Side-chain requirements for a nanobody against a GNAT acetyltransferase domain

A glutamate on an exposed helix marks the centre of this site, its carboxylate accepting hydrogen bonds from the backbone of a nanobody loop. The target is an acetyltransferase (GNAT) domain protein from the Terrabacteria group. All structures here are computed, and every reported effect on binding comes from calculation rather than experiment.

Target sequence: MYSIRLATLQDVATIAHQRRQMFTEMGALERAGIPERVILAWLSTQMEQGAYLGWLAQTGSTVVGGAGLLLYDWLPAPDLSTRRGYICNVYVEPEHRRQGLARRLVQGGLEACQERGISIVSLHASEAGRPVYEGLGFQPSPEMQWRAR

Starting nanobody sequence: QVQLVESGGGLVQAGGSLRLSCAASGRTSDIFAVGWFRQAPGKEREIVGAIYWVTGKTYYADSVRGRVTISRDYAQNTVYLQMNSLKPEDTAVYYCAAQTGVNGRPISEEDAYDYWGQGTQVTVSS

Predicted complex (target, then binder):
Amino acid sequence: MYSIRLATLQDVATIAHQRRQMFTEMGALERAGIPERVILAWLSTQMEQGAYLGWLAQTGSTVVGGAGLLLYDWLPAPDLSTRRGYICNVYVEPEHRRQGLARRLVQGGLEACQERGISIVSLHASEAGRPVYEGLGFQPSPEMQWRAR
Amino acid sequence: QVQLVESGGGLVQAGGSLRLSCAASGRTSDIFAVGWFRQAPGKEREIVGAIYWVTGKTYYADSVRGRVTISRDYAQNTVYLQMNSLKPEDTAVYYCAAQTGVNGRPISEEDAYDYWGQGTQVTVSS
């Protein structure tokens, strides 16, 4: 019924839409209000550079969900890898939830990381998403954030 | 918690073909990747190839590249190893194995795999 595919540059608007819907549902109005042109330009650049990979879930020709993977440089890990992954923009349309799509989308990103020798992948888990990520082997981290006022 | 059962082994003439199956049961939603390994008499077990469960991306050892194809039937929780142009040196016990989590180890490494089948014998006669 559902298929998963890699996103291309033709999907940038779809990814931006999914990101906006995700933040709107979370009540993160400042993030949802970022001008679309800024998000589109940023996504296009990162995808062209290979720093952002996206996966889309489809039924027929209709896209119903997605997830992104941001690849970035970091301090060497014990296995000597120097890149990390960050899962972002995980969104599934409400009518298509509870079908295991979020898990499949995030697992696609994890598979891409393992293929590339990337051993550390992070995300910011919503309360609703936590069981999915724990089922994929994500664990809480002691990482802390400081935010400028 | 994942059980794996290989089938489809047997005797085949050199140049022939054989398809092995690996049926998974139990907590199959935990499967991240499935690998095929083989152990010839007097040799260490070695990877034949592997498949990532969601993306379907495959890896093949150099010694079999071009002669094998790994596929999966997601609905039936089954992985297949299609072997063509078989050679006597392909004679071995073939094992399927499942990785049930992201542990950072390459899918080509034996220690990346958490669960193992009992194996099925493939014998290639000249």

Numbering is sequential along each chain, with no antibody scheme applied. The glutamate is target E111, and its helix also presents R103, Q107, L110, Q114 and E115. Mutations always refer to the binder. Each candidate is built on and compared with the baseline, the best design so far.

1. S29A+F32H+Y52F. In CDR1, S29 grazes target R103 and F32 lies against Q107, L110, E111 and Q114. Y52, in CDR2, rests on target E111, Q114 and E115 and hydrogen-bonds to Q114. The predicted verdict is a severely impaired binder. No reliable pose emerges. A more polar ring at 32 or the missing hydroxyl at 52 could be responsible, but their effects cannot be separated.

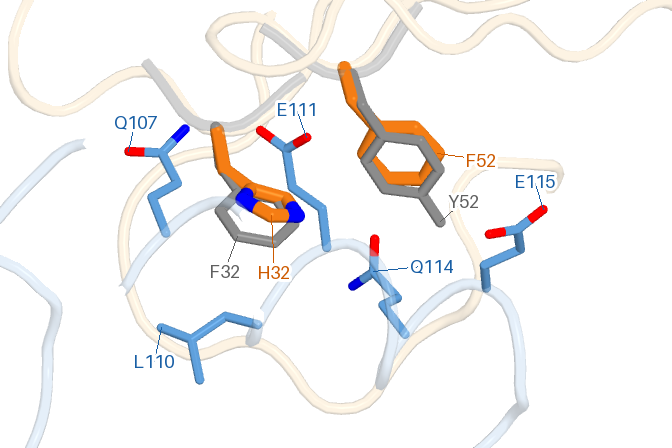
F32H and Y52F overlaid on the baseline pose, with old side chains in gray, new ones in orange and target Q107, L110, E111, Q114 and E115 in blue. These views use one predicted model apiece and draw its polar contacts as dashes; the text counts only contacts that most of the models share.

2. T55H+G56P+N103D. In CDR2, T55 touches target G108 and hydrogen-bonds to E111 through both backbone and side chain, while G56 has no steady partner. N103, in CDR3, brushes target Q114. The combination is predicted to reduce affinity sharply. The binder finds no convincing placement, plausibly because histidine removes the threonine hydroxyl and proline constrains the turn around E111.

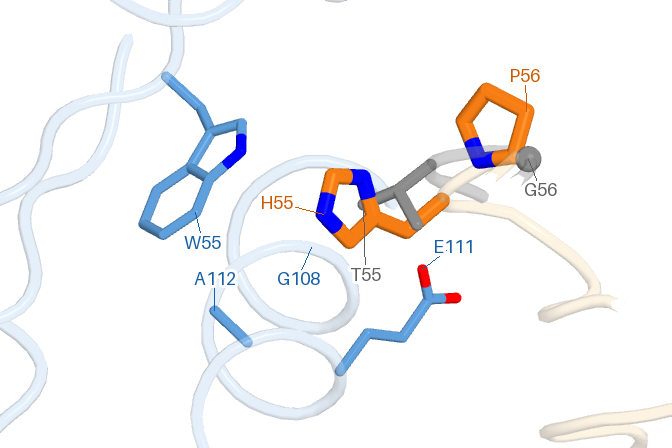
T55H and G56P overlaid on the baseline pose near target W55, G108, E111 and A112.

3. S29F+Y52D+N103T. S29 and N103 only skim target R103 and Q114, respectively, whereas Y52 covers E111, Q114 and E115. Bearing these mutations, the binder is expected to bind far less strongly. Its pose is undetermined. Y52D is the likeliest cause, since it replaces a broad ring with a negative charge beside two target glutamates.

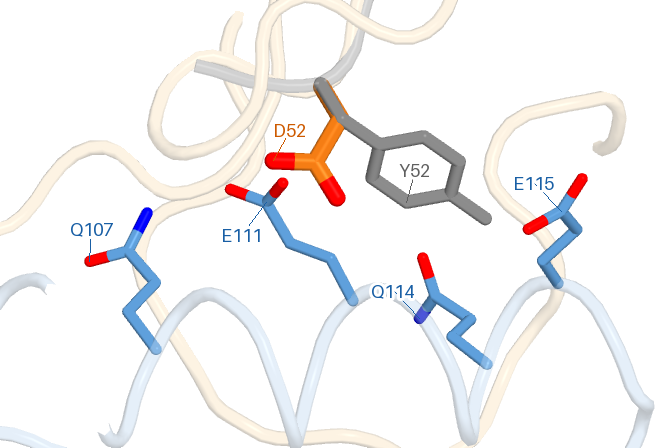
Y52D overlaid on the baseline pose beside target Q107, E111, Q114 and E115.

4. F32V+V54D+R105G. F32 spans the target helix from Q107 to Q114. V54, in CDR2, sits against target R104, Q107, G108 and E111, with a backbone hydrogen bond to E111, and R105, in CDR3, grazes Q114. This candidate is dropped, with much weaker predicted binding. No dependable complex results. Valine may be too short at 32, and aspartate at 54 would bring like charge close to target E111.

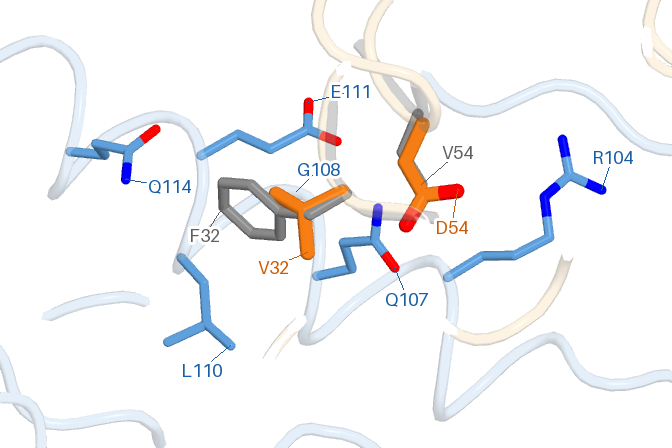
F32V and V54D overlaid on the baseline pose near target R104, Q107, G108, L110, E111 and Q114.

5. K57L. K57, in CDR2, lies against target E115 and forms a salt bridge with it. The predicted verdict is an improved binder, and K57L enters the baseline. L57 keeps the packing on target E115 without the ion pair. An exposed salt bridge often yields little after the cost of shedding water, so leucine may do better simply by covering the glutamate's methylene groups.

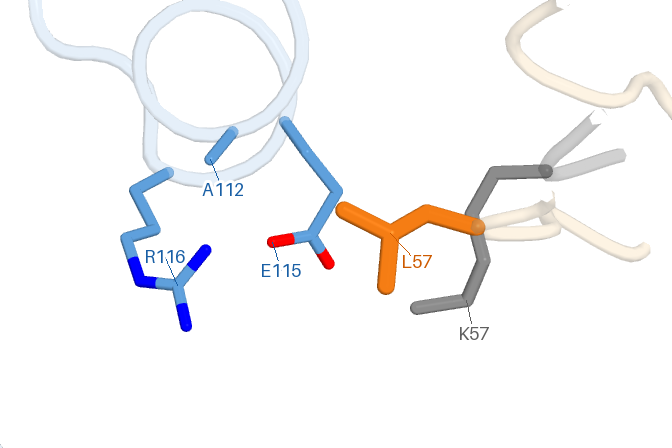
K57L beside target A112, E115 and R116.

6. I31L+F32L+R105K. The backbone of I31, in CDR1, hydrogen-bonds to target Q107, and F32 lies across the helix. In this baseline the R105 backbone hydrogen-bonds to target Q114. These mutations are predicted to lower affinity greatly. Although each is chemically conservative, together they leave no credible pose, and there are no contacts to identify the cause.

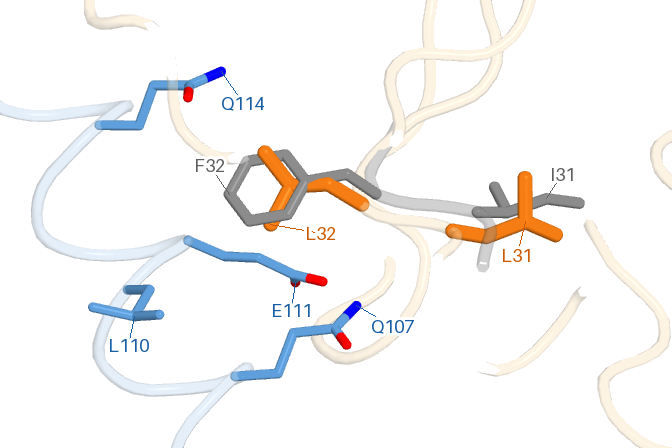
F32L and I31L beside target Q107, L110, E111 and Q114.

7. S29D+L57R+R105N. S29 lightly touches target R103 and Q107, L57 rests on E115, and the R105 backbone bonds to Q114. The resulting binder is predicted to hold the target far less tightly. It has no settled placement. D29 and R57 could in principle pair with target R103 and E115, so matching charges on paper appears insufficient, although R105N may also contribute.

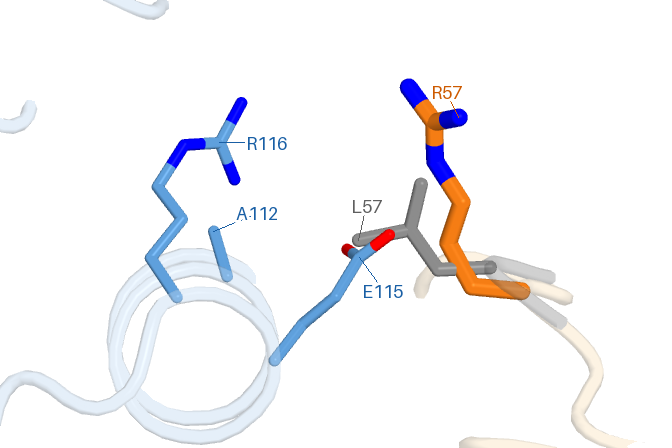
L57R beside target A112, E115 and R116.

8. D30R+I31L+F32L. In CDR1, D30 skims target R103, the I31 backbone bonds to Q107, and F32 covers Q107, L110, E111 and Q114. The candidate is discarded, as modelled binding is much worse. No reliable pose is found. Suspicion falls on I31L+F32L, shared with candidate 6, but neither mutation is isolated.

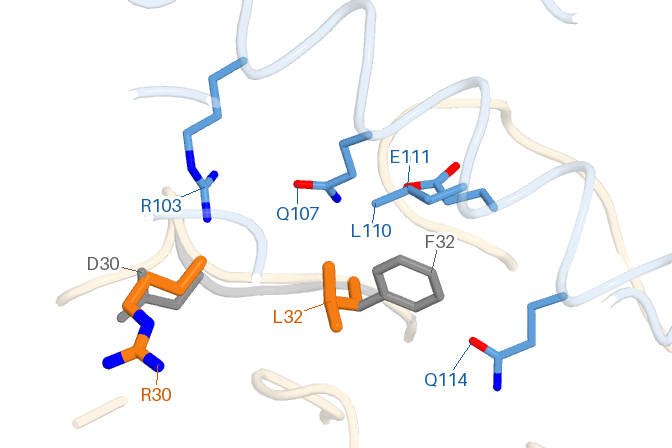
F32L and D30R overlaid on the baseline pose near target R103, Q107, L110, E111 and Q114.

9. S29G+D30S+R105S. S29 and D30 make only glancing contact around target R103, and R105 reaches Q114 through its backbone. The predicted verdict is an impaired binder. G29 gains a backbone hydrogen bond to target R103, S30 still grazes it, and S105 preserves the bond to Q114. However, binder F32 no longer rests on target Q114. That loss, or added flexibility from glycine, may outweigh the new bond.

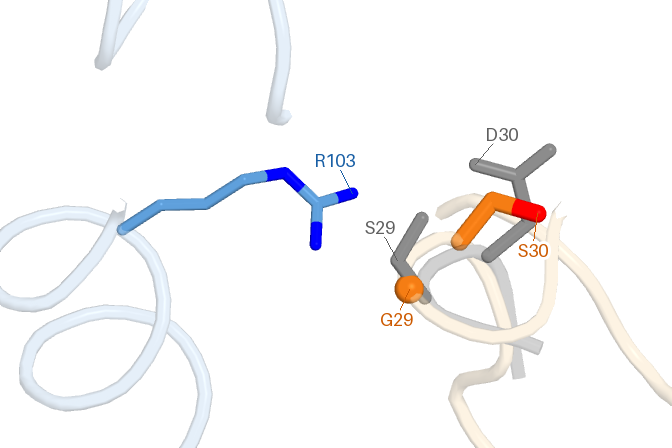
S29G and D30S beside target R103.

10. F32R+V54N+R105L. F32 covers the middle of the target helix. V54 now rests on target I4, Q107, G108 and E111, its backbone still bonded to E111, and the R105 backbone bonds to Q114. The change is computed to be strongly affinity-reducing. No trustworthy complex forms. Two nonpolar packing residues become polar at once, which probably makes their burial against the helix costly.

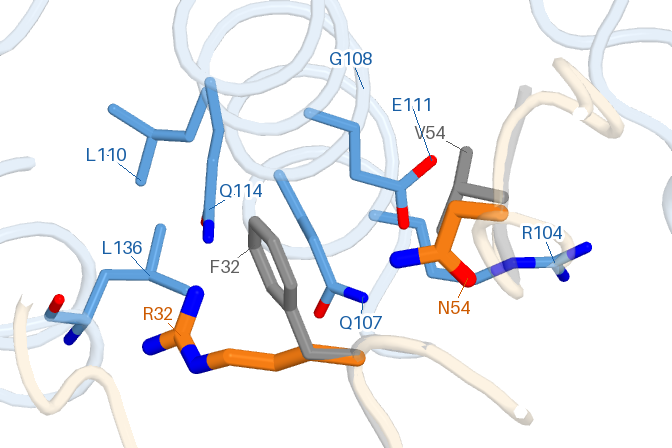
V54N and F32R overlaid on the baseline pose near target R104, Q107, G108, L110, E111, Q114 and L136.

11. D30R+F32L+Q99L. D30 brushes target R103, F32 lies on Q107, L110, E111 and Q114, and Q99, in CDR3, just reaches Q114. With these mutations the binder is predicted to bind more strongly, and all three join the baseline. R30 hydrogen-bonds to the backbone of target E134 and G135. L32 retains Q107, L110 and E111, while L99 takes over the packing on Q114. Binder Y52 and N103 gain hydrogen bonds to target E115 and Q114, respectively, and binder V102 reaches S119. The two leucines may share the surface better than phenylalanine covered it alone. The contrast with candidate 8 suggests that I31L is harmful, that L32 needs L99, or both.

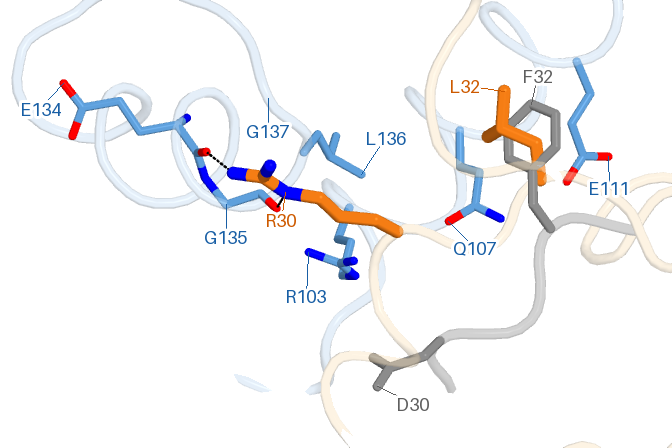
F32L and D30R among target R103, Q107, E111, E134, G135, L136 and G137.

12. G56E+G101T+R105K. G56 has no steady partner, G101, in CDR3, skims target Q114, and the R105 backbone bonds to Q114. This candidate is kept, with better predicted binding, and becomes the baseline. The contacts at all three positions are essentially unchanged. Binder V54 regains packing on target I4, and binder R30 loses its bond to E134. These shifts do not explain the gain, though replacing two glycines may steady the loops.

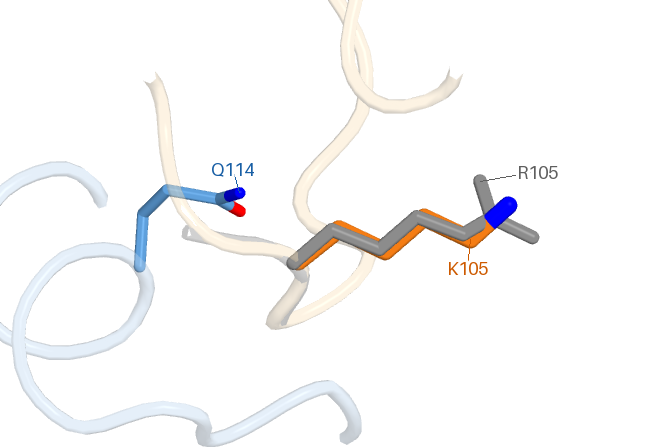
R105K beside target Q114.

13. L32F+L99R+K105R. L32 rests on target Q107, L110 and E111, L99 lies against Q114, and the K105 backbone bonds to Q114. The predicted verdict is a badly impaired binder. F32 reaches target Q114 again, R99 hydrogen-bonds to it, and R105 keeps the backbone bond, but the pose shifts. Binder R30 leaves target L136, where it was packed, and approaches the like charge of R103. Binder Y52 loses its bond to E115, and V102 loses S119. Added bulk around target Q114 may be displacing the binder.

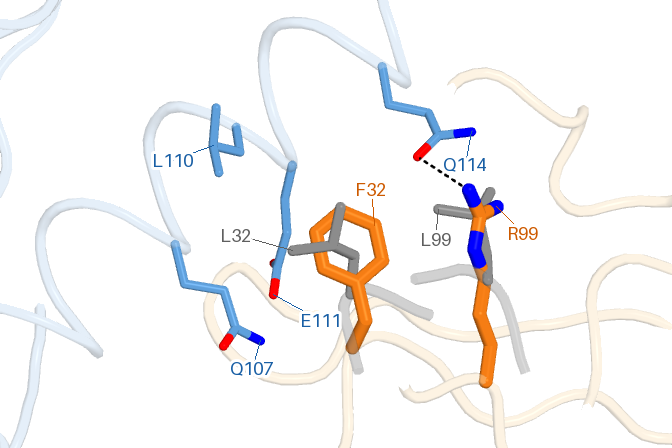
L32F and L99R beside target Q107, L110, E111 and Q114.

14. L32K. L32 sits against target Q107, L110 and E111. This single mutation is predicted to cause a large loss of affinity. No convincing pose remains. Despite the nearby target E111, the position seems to need nonpolar packing, and lysine would probably have to bury its charge beside L110.

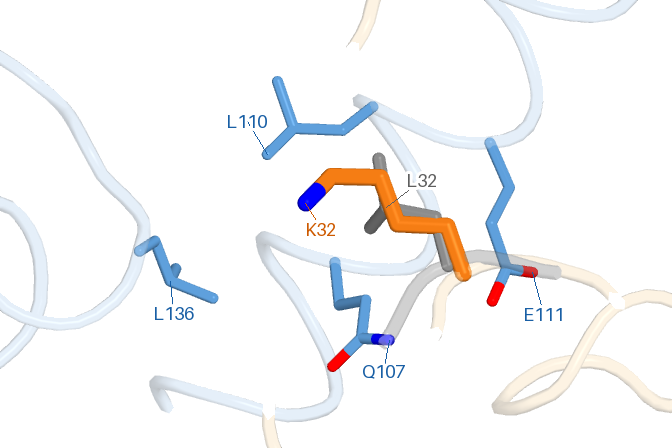
L32K beside target Q107, L110, E111 and L136.

15. S29N+R30I+G104V. S29 now rests on target R103, and R30 lies along L136 and hydrogen-bonds to its backbone. The backbone of G104, in CDR3, bonds to target Q114. So mutated, the binder is expected to bind much less strongly. N29 adds a backbone bond to target R103, but I30 only grazes G135, and V104 trades the Q114 bond for packing. Binder L32 and T101 gain contact with target Q114 and L136, respectively, while L99 loses Q114 and V102 loses L110 and S119. The new contacts apparently cannot offset the loss of arginine's reach and the reseating of CDR3.

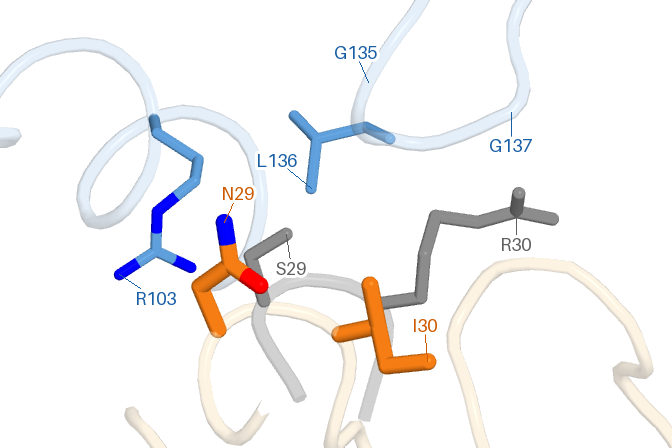
S29N and R30I near target R103, G135, L136 and G137.

16. L32V+Y52F+G104H. L32 covers target Q107, L110 and E111. Y52 lies on E111, Q114 and E115, hydrogen-bonding to both backbone and side chain of E115, and the G104 backbone bonds to Q114. The candidate is set aside, with far weaker predicted binding. Its placement is unresolved. A shorter side chain at 32, the lost hydroxyl at 52 and new bulk at 104 are all plausible causes.

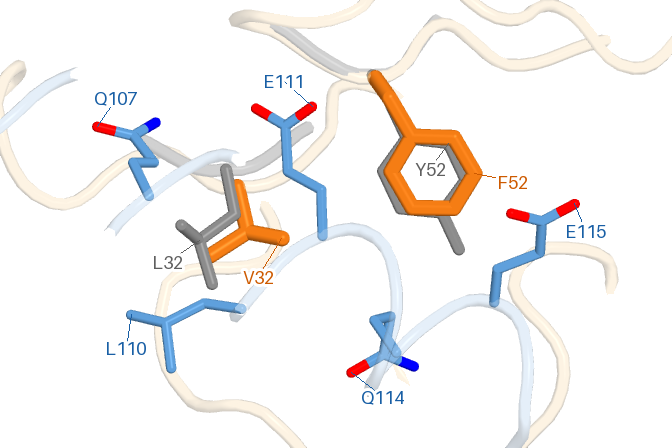
Y52F and L32V beside target Q107, L110, E111, Q114 and E115.

17. L32Y. The leucine contacts target Q107, L110 and E111. The computed verdict is a greatly impaired binder. Y32 keeps Q107 and L110 and hydrogen-bonds to the backbone of target L136, but gives up E111. Binder R30, L99 and V102 lose their packing on target L136, Q114 and L110, respectively. The longer ring seems to win its hydrogen bond by unseating its neighbours.

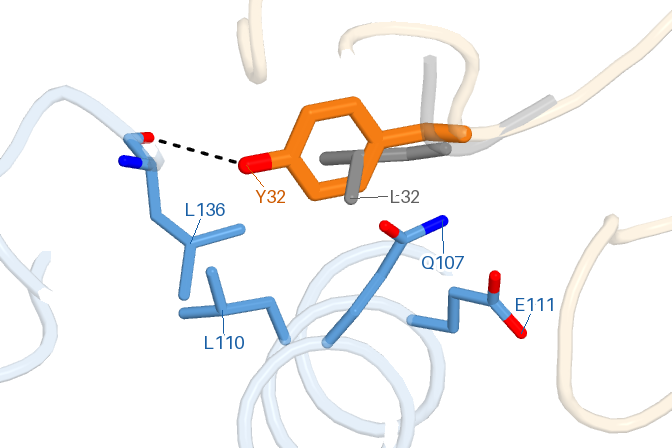
L32Y beside target Q107, L110, E111 and L136.

18. G104R. The G104 backbone hydrogen-bonds to target Q114. The mutation is predicted to be strongly affinity-reducing. Binder R104 lies against target D79, and the Q114 bond disappears. Binder S29 and framework Y74 gain hydrogen bonds to target R103, but L32 and V102 both leave L110. Since valine and histidine here also accompany large losses, glycine probably allows a close backbone approach that side chains disrupt.

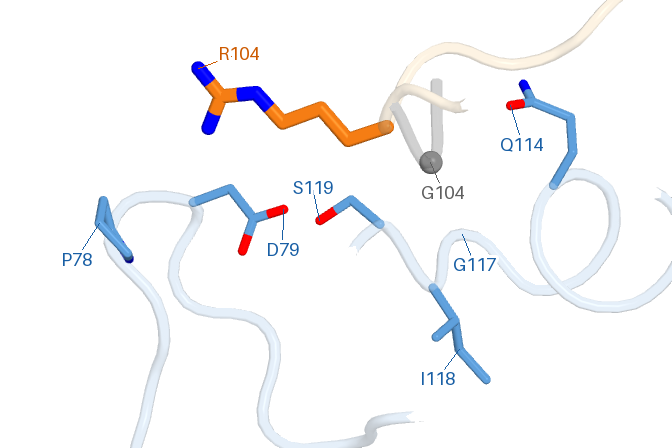
G104R among target P78, D79, Q114, G117, I118 and S119.

The best design overall is candidate 12, which carries D30R+F32L+G56E+K57L+Q99L+G101T+R105K. It is predicted to bind far better than the starting nanobody, with moderate confidence in the modelled interface.

Final nanobody sequence: QVQLVESGGGLVQAGGSLRLSCAASGRTSRILAVGWFRQAPGKEREIVGAIYWVTELTYYADSVRGRVTISRDYAQNTVYLQMNSLKPEDTAVYYCAALTTVNGKPISEEDAYDYWGQGTQVTVSS

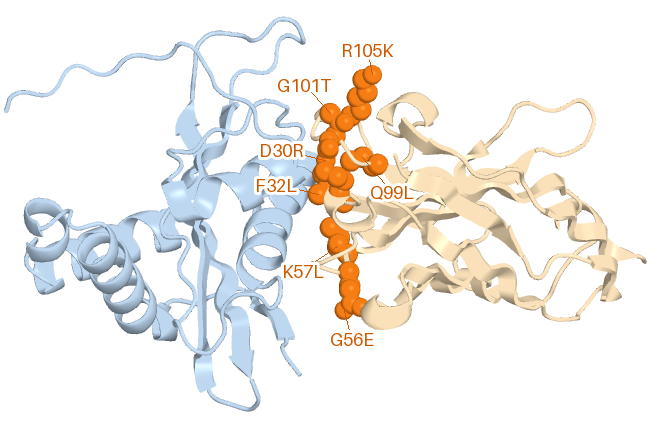
The final complex, with the target in pale blue, the binder in pale orange and side chains that differ from the start as orange spheres.

The predictions favor a binder that grips the target helix through backbone hydrogen bonds and covers it with snug nonpolar side chains. Target E111 is held by the backbone of binder W53, V54 and T55 and by the T55 hydroxyl. Target Q114 is held by the backbone of binder N103, G104 and K105, where glycine is preferred at 104, and target Q107 by the backbone of binder I31. Leucine is favored at binder 32, and valines at 54 and 102 complete the cover over target Q107, G108 and L110. Leucine at 57 outperforms a lysine salt bridge to target E115. Leucine at 99 on target Q114, tyrosine at 52 bonding to E115 and arginine at 30 reaching L136 also belong to the favored arrangement, though none is tested alone.

The predictions argue against lysine or tyrosine at binder 32 and arginine at 104. Less directly, they disfavor acidic residues at 52 and 54 beside the target glutamates, and loss of the hydroxyls at 52 and 55. A new hydrogen bond appears to be a poor trade whenever it costs packing on target L110 or Q114.